# Mutations in a nanobody designed against ENPP4

The target is human ENPP4: LPPKLLLVSFDGFRADYLKNYEFPHLQNFIKEGVLVEHVKNVFITKTFPNHYSIVTGLYEESHGIVANSMYDAVTKKHFSDSNDKDPFWWNEAVPIWVTNQLQENRSSAAAMWPGTDVPIHDTISSYFMNYNSSVSFEERLNNITMWLNNSNPPVTFATLYWEEPDASGHKYGPEDKENMSRVLKKIDDLIGDLVQRLKMLGLWENLNVIITSDHGMTQCSQDRLINLDSCIDHSYYTLIDLSPVAAILPKINRTEVYNKLKNCSPHMNVYLKEDIPNRFYYQHNDRIQPIILVADEGWTIVLNESSQKLGDHGYDNSLPSMHPFLAAHGPAFHKGYKHSTINIVDIYPMMCHILGLKPHPNNGTFGHTKCLLVDQWCI

The starting nanobody, numbered sequentially along its chain, is: EVQLVESGGGLVQPGGSLRLSCAASGFTFDDYAMSWVRQAPGKGLEWVADIYQDGSEKDYVDSVKGRFTISRDNAKKSLYLQMNSLRAEDTAVYYCARDSYDILTGYSFDYRGQGTLVTVSS

Here is the predicted structure of the unmutated complex.
């Protein structure tokens, strides 16, 4: 039988939530599998870039999904309008579900994972749902389990995406223990439902399951605002993305725009594209704008008022608050093993190994994850 | 089309009470968390309170905790705000908002109505 893998993401699940809240169902999942306590994600620490990095093993500059809002200067296209399903945006990389379903006698299924409702390299997931945030976790799970159990050729790779705790993290902030405890308990119940459903359908013993996330969340405050309108006139630039990493397309001389911004706030770093720190791996793509502004953790870049988000993400990927976790269970994984840290790009070559796929060139390191796997010698 | 129609505002003395209502139509009300937001004269929007889809969870801005109570009736597709012990600083236009999450932009308020004016004055 071909190995099977279900990849699950709970958006915005900060790694230290595991230490600070109770997760009886997730704890049971981990006890019989593996835990990676911190996953170092890619900069910028936003949803679409990091979900695509998981499934391609590539930094954002290499896979081309460089933010949740983008502008491509060559084609004059904007991402975040009616063309966000345009394959143009996604075609700079080959995600694992495409590679998987091009193998003989294999198919892929997806319940809402970013990009899976787009034909990438003329290939769309064999079974998929069009993105719709109103669709319940139960319906997503019903579709995924139906496809895993009843498809010909068999579904060997499946993805499932859920919007929490990201939505609630933005709304309440991660420091709101009462509201976040309630939200995280509901997520733990969903994990319990997932495991129970897989057991009831006879899938649990032979399916590899990864539960992970794309990024964490940090607390924001009305006290920590950086108002761009107090530093520079709107007429001097086009704003491609705002906070916490602003993407600035100058309308006048770039150096003049840079000089107006560089002293705007001590809580914001202003980079010319060529000066972006090498450790971000965030420079070599035309969709990265000529000037970016990177707010300090917990600071919000605003225009004349008035953002009231109490939590946000997108900050420097060295920040522990931006890091998710990874847990896994199944025949490929050890039982009861904990590992401290991997890079989010390392997940892709590990998944390719589990599925018996040849990975495309990527930035992941298989050696970082081999201790999670039963068929590898961990030295 | 999404419609949110607020009512129940008025003039009230400090220490008084008002009950705001919001009638919703054009969407599946039970699928969305709902919020009250307000705008005082010359100020930006301020989030006041929210309530989960099933009514089980509620939260409030600190300045109204203990004085305001948010509730919903999913059968009637209605959202409510009970405001007690009103103060002059509560003077504002109050808007009913549908909480929404977009995967690209994150959490946002979606409000469409004219609002209802609450004036707290002696």
């Amino acid at each position: 039988l071909p190995p099977k893998l279900l990849l699950v993401s709970f958006d915005g699940f900060r790694a230290d939530y595991l230490k600070n809240y109770e997760f009886p169902h997730l704890q049971n999942f981990i006890k019989e599998g593996v835990l990676v306590e911190h996953v170092k994600n890619v900069f910028i620490t936003k949803t679409f870039p990091n979900h695509y990095s998981i499934v391609t093993g590539l930094y954002e500059e290499s896979h081309g999904i460089v933010a949740n809002s983008m502008y491509d200067a060559v084609t004059k296209k904007h991402f975040s309008d009616s063309n966000d399903k345009d394959p143009f945006w996604w075609n700079e990389a080959v995600p694992i579900w495409v590679t998987n379903q091009l193998q003989e006698n294999r198919s892929s299924a997806a319940a809402m994972w970013p990009g899976t409702d787009v034909p990438i390299h003329d290939t769309i997931s064999s079974y998929f749902m069009n993105y719709n945030s109103s669709v319940s976790f139960e319906e997503r799970l019903n579709n995924i389990t139906m496809w895993l159990n009843n498809s010909n050729p068999p579904v060997t790779f499946a993805t499932l995406y859920w919007e929490e705790p990201d939505a609630s993290g933005h709304k309440y902030g991660p420091e709101d223990k009462e509201n976040m405890s309630r939200v995280l308990k509901k997520i733990d119940d969903l994990i319990g439902d997932l495991v129970q459903r897989l057991k009831m359908l006879g899938l649990w013993e032979n399916l590899n399951v990864i539960i992970t996330s794309d990024h964490g969340m940090t607390q924001c405050s009305q006290d920590r605002l950086i108002n761009l309108d107090s530093c520079i006139d709107h007429s001097y630039y086009t704003l491609i993305d705002l906070s916490p990493v602003a993407a600035i397309l100058p309308k006048i001389n770039r150096t003049e725009v840079y000089n107006k911004l560089k002293n705007c706030s001590p809580h914001m770093n202003v980079y010319l594209k060529e000066d972006i720190p090498n450790r971000f791996y965030y420079q070599h793509n035309d969709r990265i704008q000529p000037i970016i502004l990177v707010a300090d953790e917990g600071w919000t870049i605003v225009l004349n008022e008035s953002s009231q988000k109490l939590g946000d993400h997108g900050y420097d990927n060295s920040l522990p608050s931006m890091h998710p976790f990874l847990a896994a269970h199944g025949p490929a994984f050890h039982k009861g093993y904990k590992h401290s840290t991997i890079n989010i790009v390392d997940i892709y070559p590990m998944m390719c190994h589990i599925l018996g796929l040849k990975p495309h060139p990527n930035n992941g390191t298989f050696g970082h994850t081999k201790c999670l796997l039963v068929d590898q010698w961990c030295i | 089309e999404v419609q949110l129609v607020e009512s129940g505002g008025g003039l009230v003395q400090p220490g008084g009470s008002l009950r705001l209502s919001c009638a919703a139509s054009g969407f599946t009300f039970d699928d969305y968390a709902m919020s009250w937001v307000r705008q005082a004269p010359g100020k930006g929007l301020e989030w006041v309170a929210d309530i989960y889809q099933d009514g089980s969870e509620k939260d409030y801005v600190d300045s109204v905790k203990g004085r305001f109570t948010i509730s919903r009736d999913n059968a009637k597709k209605s959202l409510y705000l009970q405001m007690n012990s009103l103060r002059a600083e509560d003077t504002a236009v109050y808007y009913c908002a549908r909480d929404s999450y977009d995967i690209l932009t994150g959490y946002s308020f979606d409000y469409r109505g004219q609002g209802t004016l609450v004036t707290v004055s002696s």

All structures and binding outcomes here are computed predictions, and none has been measured.

1. Bearing Y52K and Y107W, the binder is predicted to bind more strongly than the starting design, which has no reliable pose. In CDR3, W107 lies against target A167, H170, K171 and K309, while K52 in CDR2 makes no stable contact. This suggests the broad indole ring helps, although the mutations are not tested separately. The variant becomes the parent.

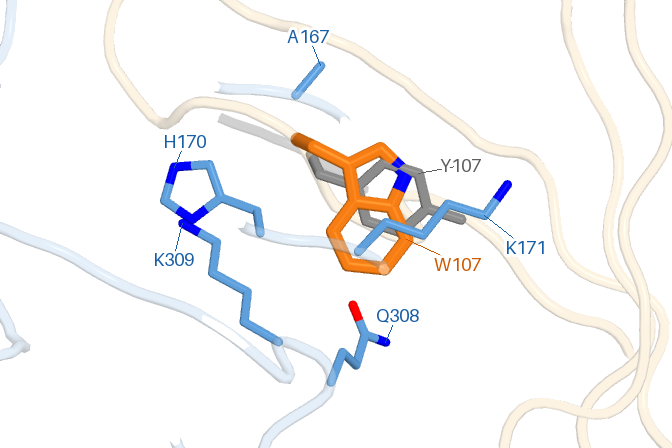
Y107W beside target A167, H170, K171 and K309, with the old side chain gray, the new one orange and target residues blue. The close-ups each come from a single predicted structure, whose polar contacts are dashed; the discussion ignores those that don't recur across predictions.

2. The CDR3 mutations R98K, D99E and W107Y are predicted to weaken binding. The parent's D99 forms a salt bridge with target K171, which binder W107 also touches. The variant cannot be placed confidently, so the cause is unresolved. The parent is kept.

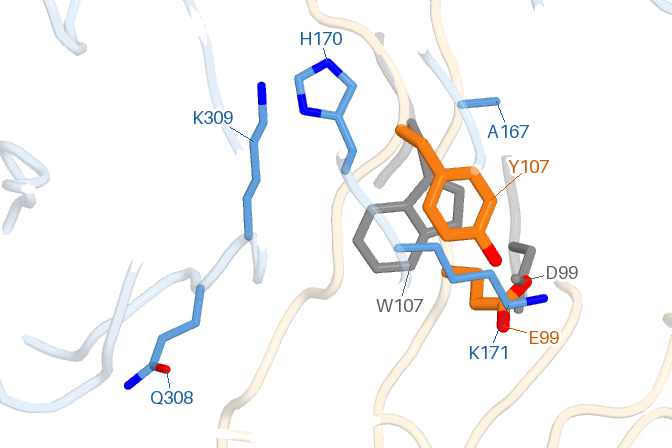
W107Y and D99E with target A167, H170, K171, Q308 and K309.

3. With D99Q, Y101H, L104D, W107E and F109N, the binder ranks below the parent in predicted binding. Its pose is uncertain. The set removes the charge paired with target K171, replaces several packing side chains and puts an acid where leucine meets target D81. Any of these could contribute, and none is retained.

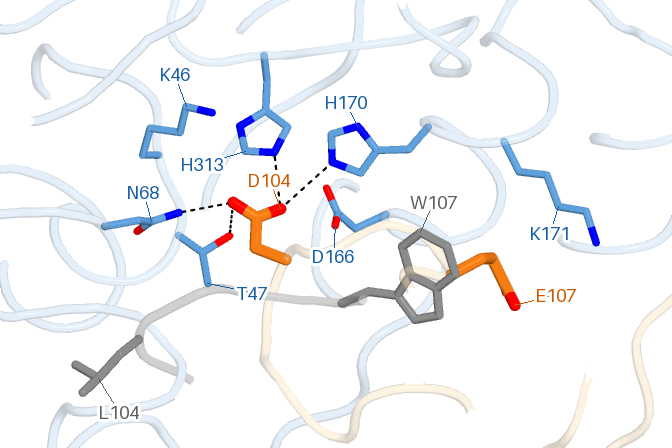
L104D and W107E near target N68, D166, H170 and K171, with the old binder laid onto the new pose.

4. Benchmarked against the parent, the D99Y, L104Y, S108H and F109S variant ranks lower for computed binding. No dependable pose emerges. Tyrosine cannot replace the salt bridge from binder D99, and may fit poorly where L104 nestles against target F48, N68 and F79. The parent stands.

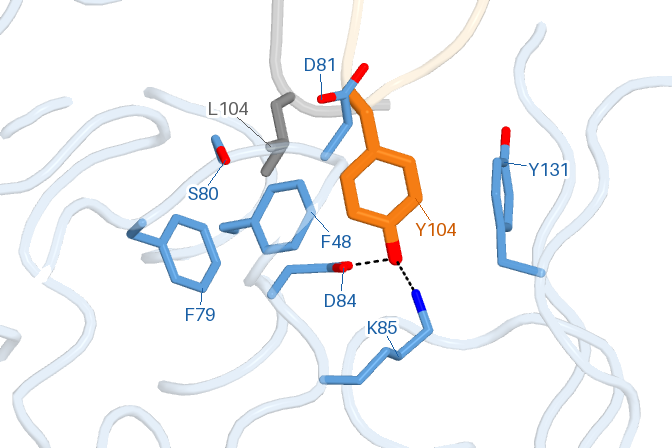
L104Y among target F48, F79, S80, D81 and D84.

5. Together, Y32S, K52Y, D59Y, R98K and D99E are predicted to strongly favor complex formation. In CDR2, D59Y trades a salt bridge with target R182 for packing against Y172, N179, R182 and V183. Binder E57 now pairs with R182, and the backbones of binder K58 and Y60 hydrogen-bond to R182 and N179, respectively. Binder Y52 grazes target K186, and E99 preserves the K171 bridge. The wider contact with this helical surface plausibly explains the gain, and all five mutations carry forward.

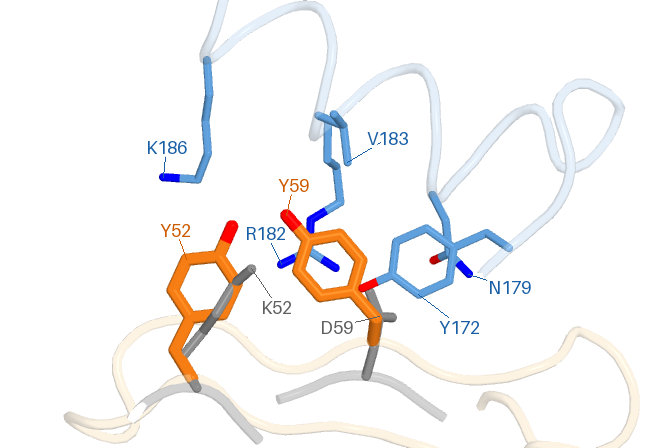
D59Y and K52Y with target Y172, N179, R182, V183 and K186.

6. Bearing Y52W and W107Y, the binder is expected to bind with about unchanged strength. W52 hydrogen-bonds to target Y172 and rests on K186, whereas the smaller Y107 retains only target H170 and K171. A gain and a loss may cancel, or both may be minor. The parent is kept.

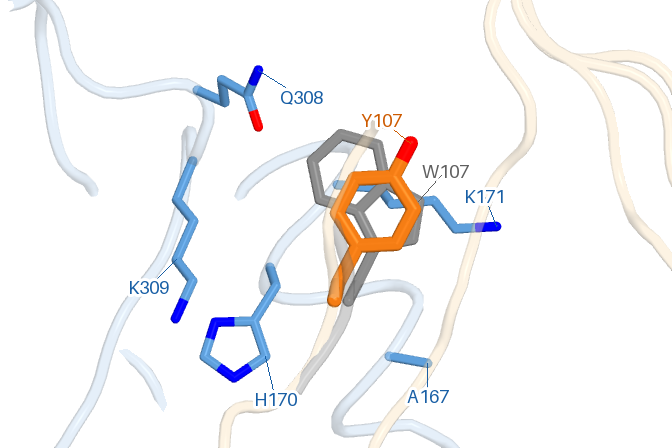
W107Y beside target A167, H170, K171, Q308 and K309.

7. The tyrosine mutations E57Y, I103Y and L104Y are predicted to weaken binding greatly. The variant has no reliable placement and is dropped. It lacks the acid that bridges target R182 and K186, and enlarges two neighboring side chains that meet target F48. Lost charge pairing and crowding are both possible causes.

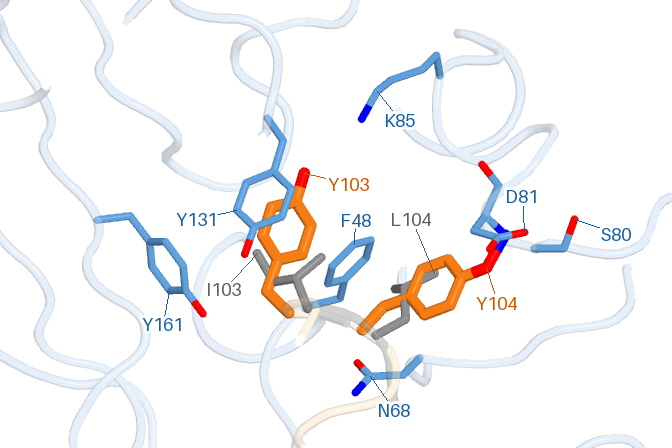
L104Y and I103Y near target F48, N68, D81, Y131 and Y161.

8. With S32Y, Y52W, D102N, W107F and Y111H, the binder is predicted to rank above the parent. D102N replaces an acid close to target D81 with an amide that hydrogen-bonds to it, probably relieving repulsion. W52 again engages target Y172 and K186, F107 touches only K171, and binder positions 32 and 111 have no stable partner. No single mutation can be credited, and all enter the parent.

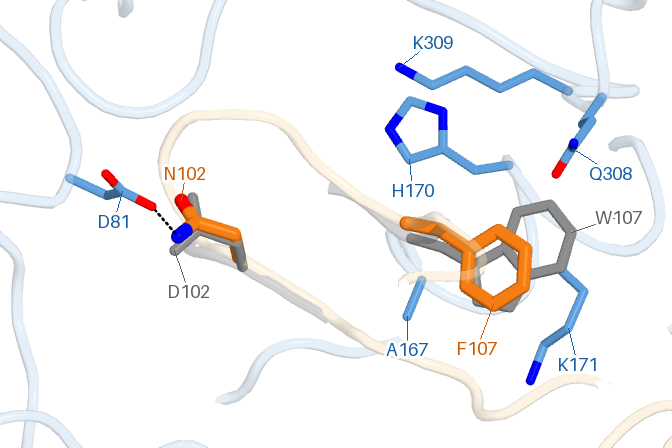
W107F and D102N with target D81, A167, H170 and K171.

9. Compared with the parent, the K58E, Y101K and F109N variant ranks far lower for predicted binding. The parent's Y101 lies on target E163 and A167 and hydrogen-bonds to D166. Lysine might seem suited to these acids, but the ring's shape may matter more. With an uncertain pose and two other contacting residues changed, this remains an inference. The parent stays.

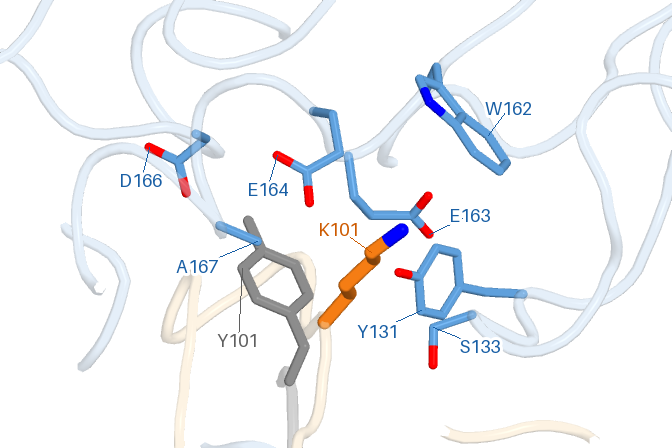
Y101K near target S133, E163, D166 and A167.

10. I103Y, L104K and T105R together favor complex formation in the prediction. Y103 keeps the isoleucine's contacts with target F48, Y131 and Y161, adding P114 and a hydrogen bond to K85. K104 retains most of the leucine's packing and forms salt bridges with target D81 and D84, while R105 also pairs with D81. Both added surface and complementary charge may help. All three are adopted.

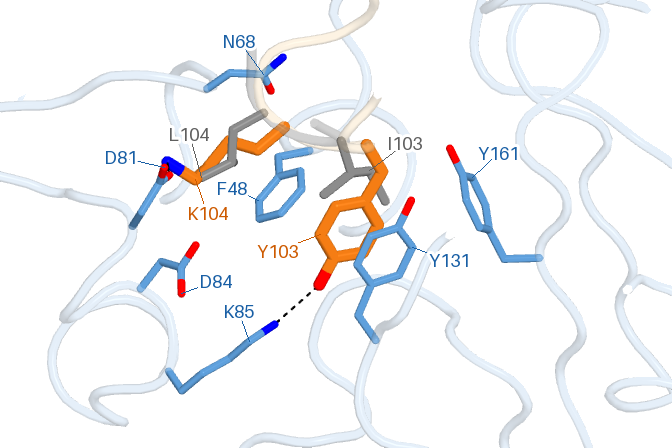
L104K and I103Y among target F48, D81, D84, K85, Y131 and Y161.

11. Bearing D54S, K104Q and S108H, the binder is modelled as binding slightly more strongly. Q104 gives up both salt bridges but hydrogen-bonds to the backbone of target N68 and S80, suggesting that a neutral amide can substitute for charge here. Binder positions 54 and 108 make no persistent contact before or after. This variant becomes the parent.

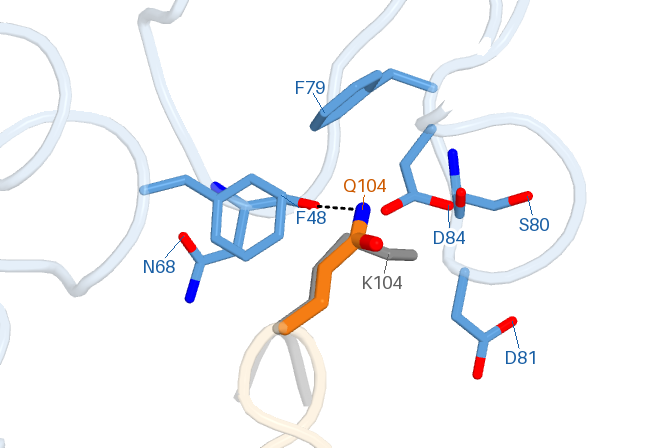
K104Q with target F48, N68, F79, S80, D81 and D84.

12. The CDR3 mutation F109Y leaves predicted binding essentially as is. The ring loses its packing on target Q308 and only brushes S307, with small contact gains and losses elsewhere. That packing therefore appears dispensable. The parent is unchanged.

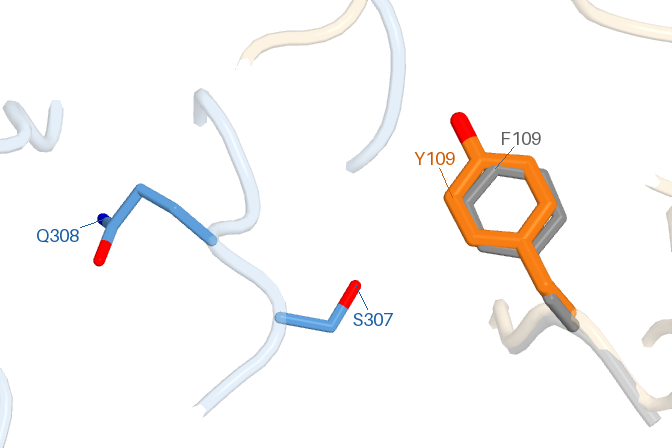
F109Y beside target S307 and Q308.

13. With Y103W and F109Y, the binder is expected to rank alongside the parent. W103 extends to target M112 and W113 but loses the hydrogen bond to K85, which may be an even trade. Here Y109 stays against target Q308. The pair is not adopted.

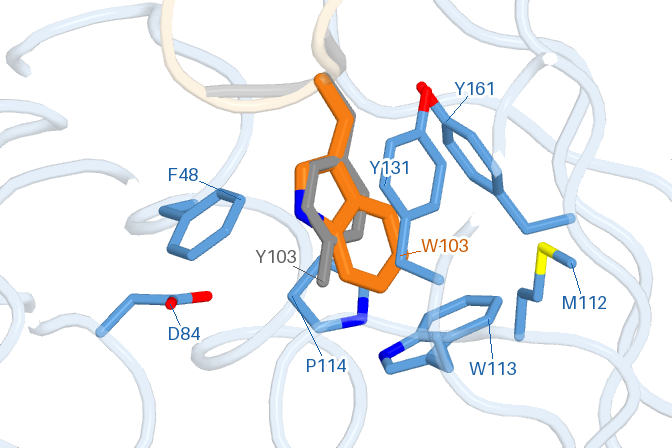
Y103W among target F48, M112, W113, P114, Y131 and Y161.

14. Benchmarked against the parent, the Q104R variant ranks about equally for computed binding. Arginine restores salt bridges to target D81 and D84 but loses the hydrogen bond to the S80 backbone, and binder K65 loses its bridge to target D176. Positive charge again seems optional at position 104, and glutamine stays.

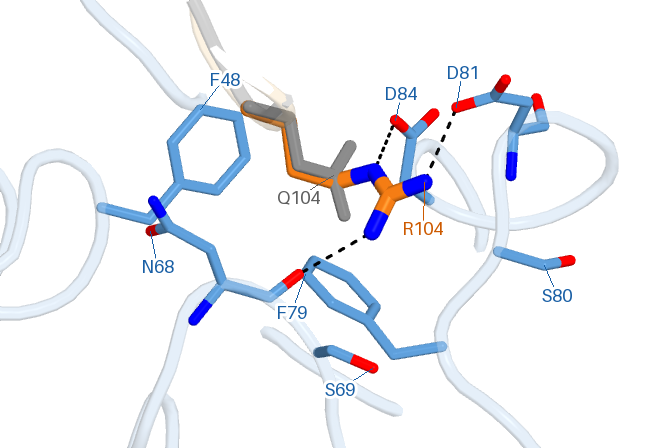
Q104R with target F48, N68, S80, D81 and D84.

15. K98R, Y103W and F109Y are predicted to slightly favor complex formation. W103 again reaches target M112 and W113, while binder E99 and Y101 add packing on target K171 and D166, respectively. Only K98R distinguishes this variant from that of trial 13, yet R98, like Y109, has no stable target contact, so direct contacts do not explain its small effect. All three are kept.

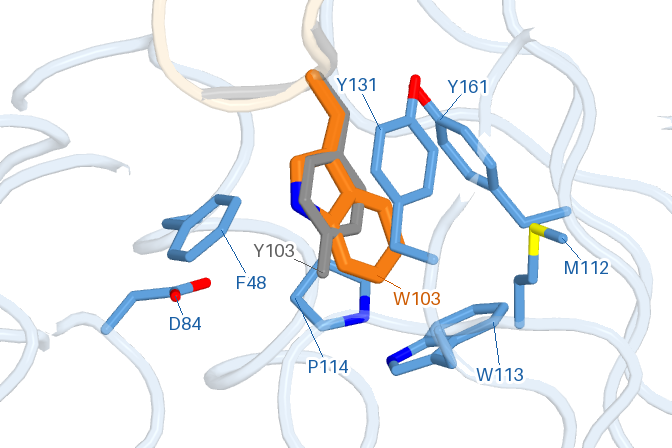
Y103W with target F48, M112, W113, P114, Y131 and Y161.

The trial 15 variant is the best overall, with a confidently modelled interface and far better predicted binding than the start: EVQLVESGGGLVQPGGSLRLSCAASGFTFDDYAMSWVRQAPGKGLEWVADIWQSGSEKYYVDSVKGRFTISRDNAKKSLYLQMNSLRAEDTAVYYCARESYNWQRGFHYDHRGQGTLVTVSS

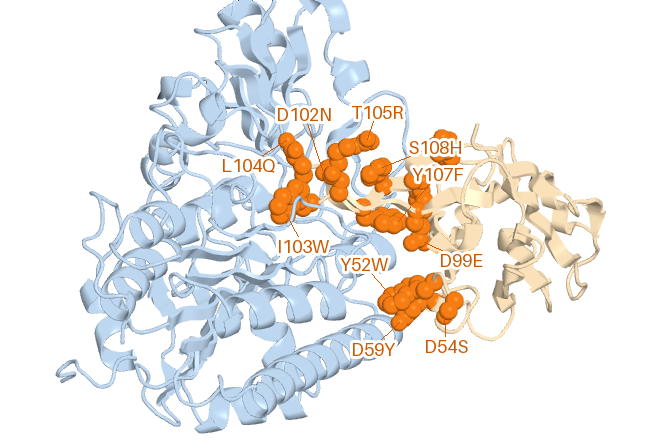
The whole final complex, with the target pale blue, the binder pale orange and side chains that differ from the start as orange spheres.

Against ENPP4, the predictions favor an interface shared between CDR3 and CDR2. In CDR3, they favor tyrosine at 101 against target E163, D166 and A167, and a large aromatic at 103 against target F48, P114, Y131 and Y161. Near target D81 and D84, they favor a neutral amide at 102, a flexible polar side chain at 104 (glutamine, lysine or arginine) and arginine at 105. Target K171 is met by acids at binder positions 50 and 99 and an aromatic ring at 107.

In CDR2, the favored residues are tryptophan at 52 and tyrosine at 59, both reaching target Y172, and an acid at 57 for target R182 and K186. Framework K65 adds salt bridges to target D176 and E178.

The predictions argue against acids near target D81, tyrosine at binder position 104, and removal of the acids at 57 and 99 or the tyrosine at 101. These cautions, like most of the preferences, rest on mutations made in groups, so their individual weights are uncertain.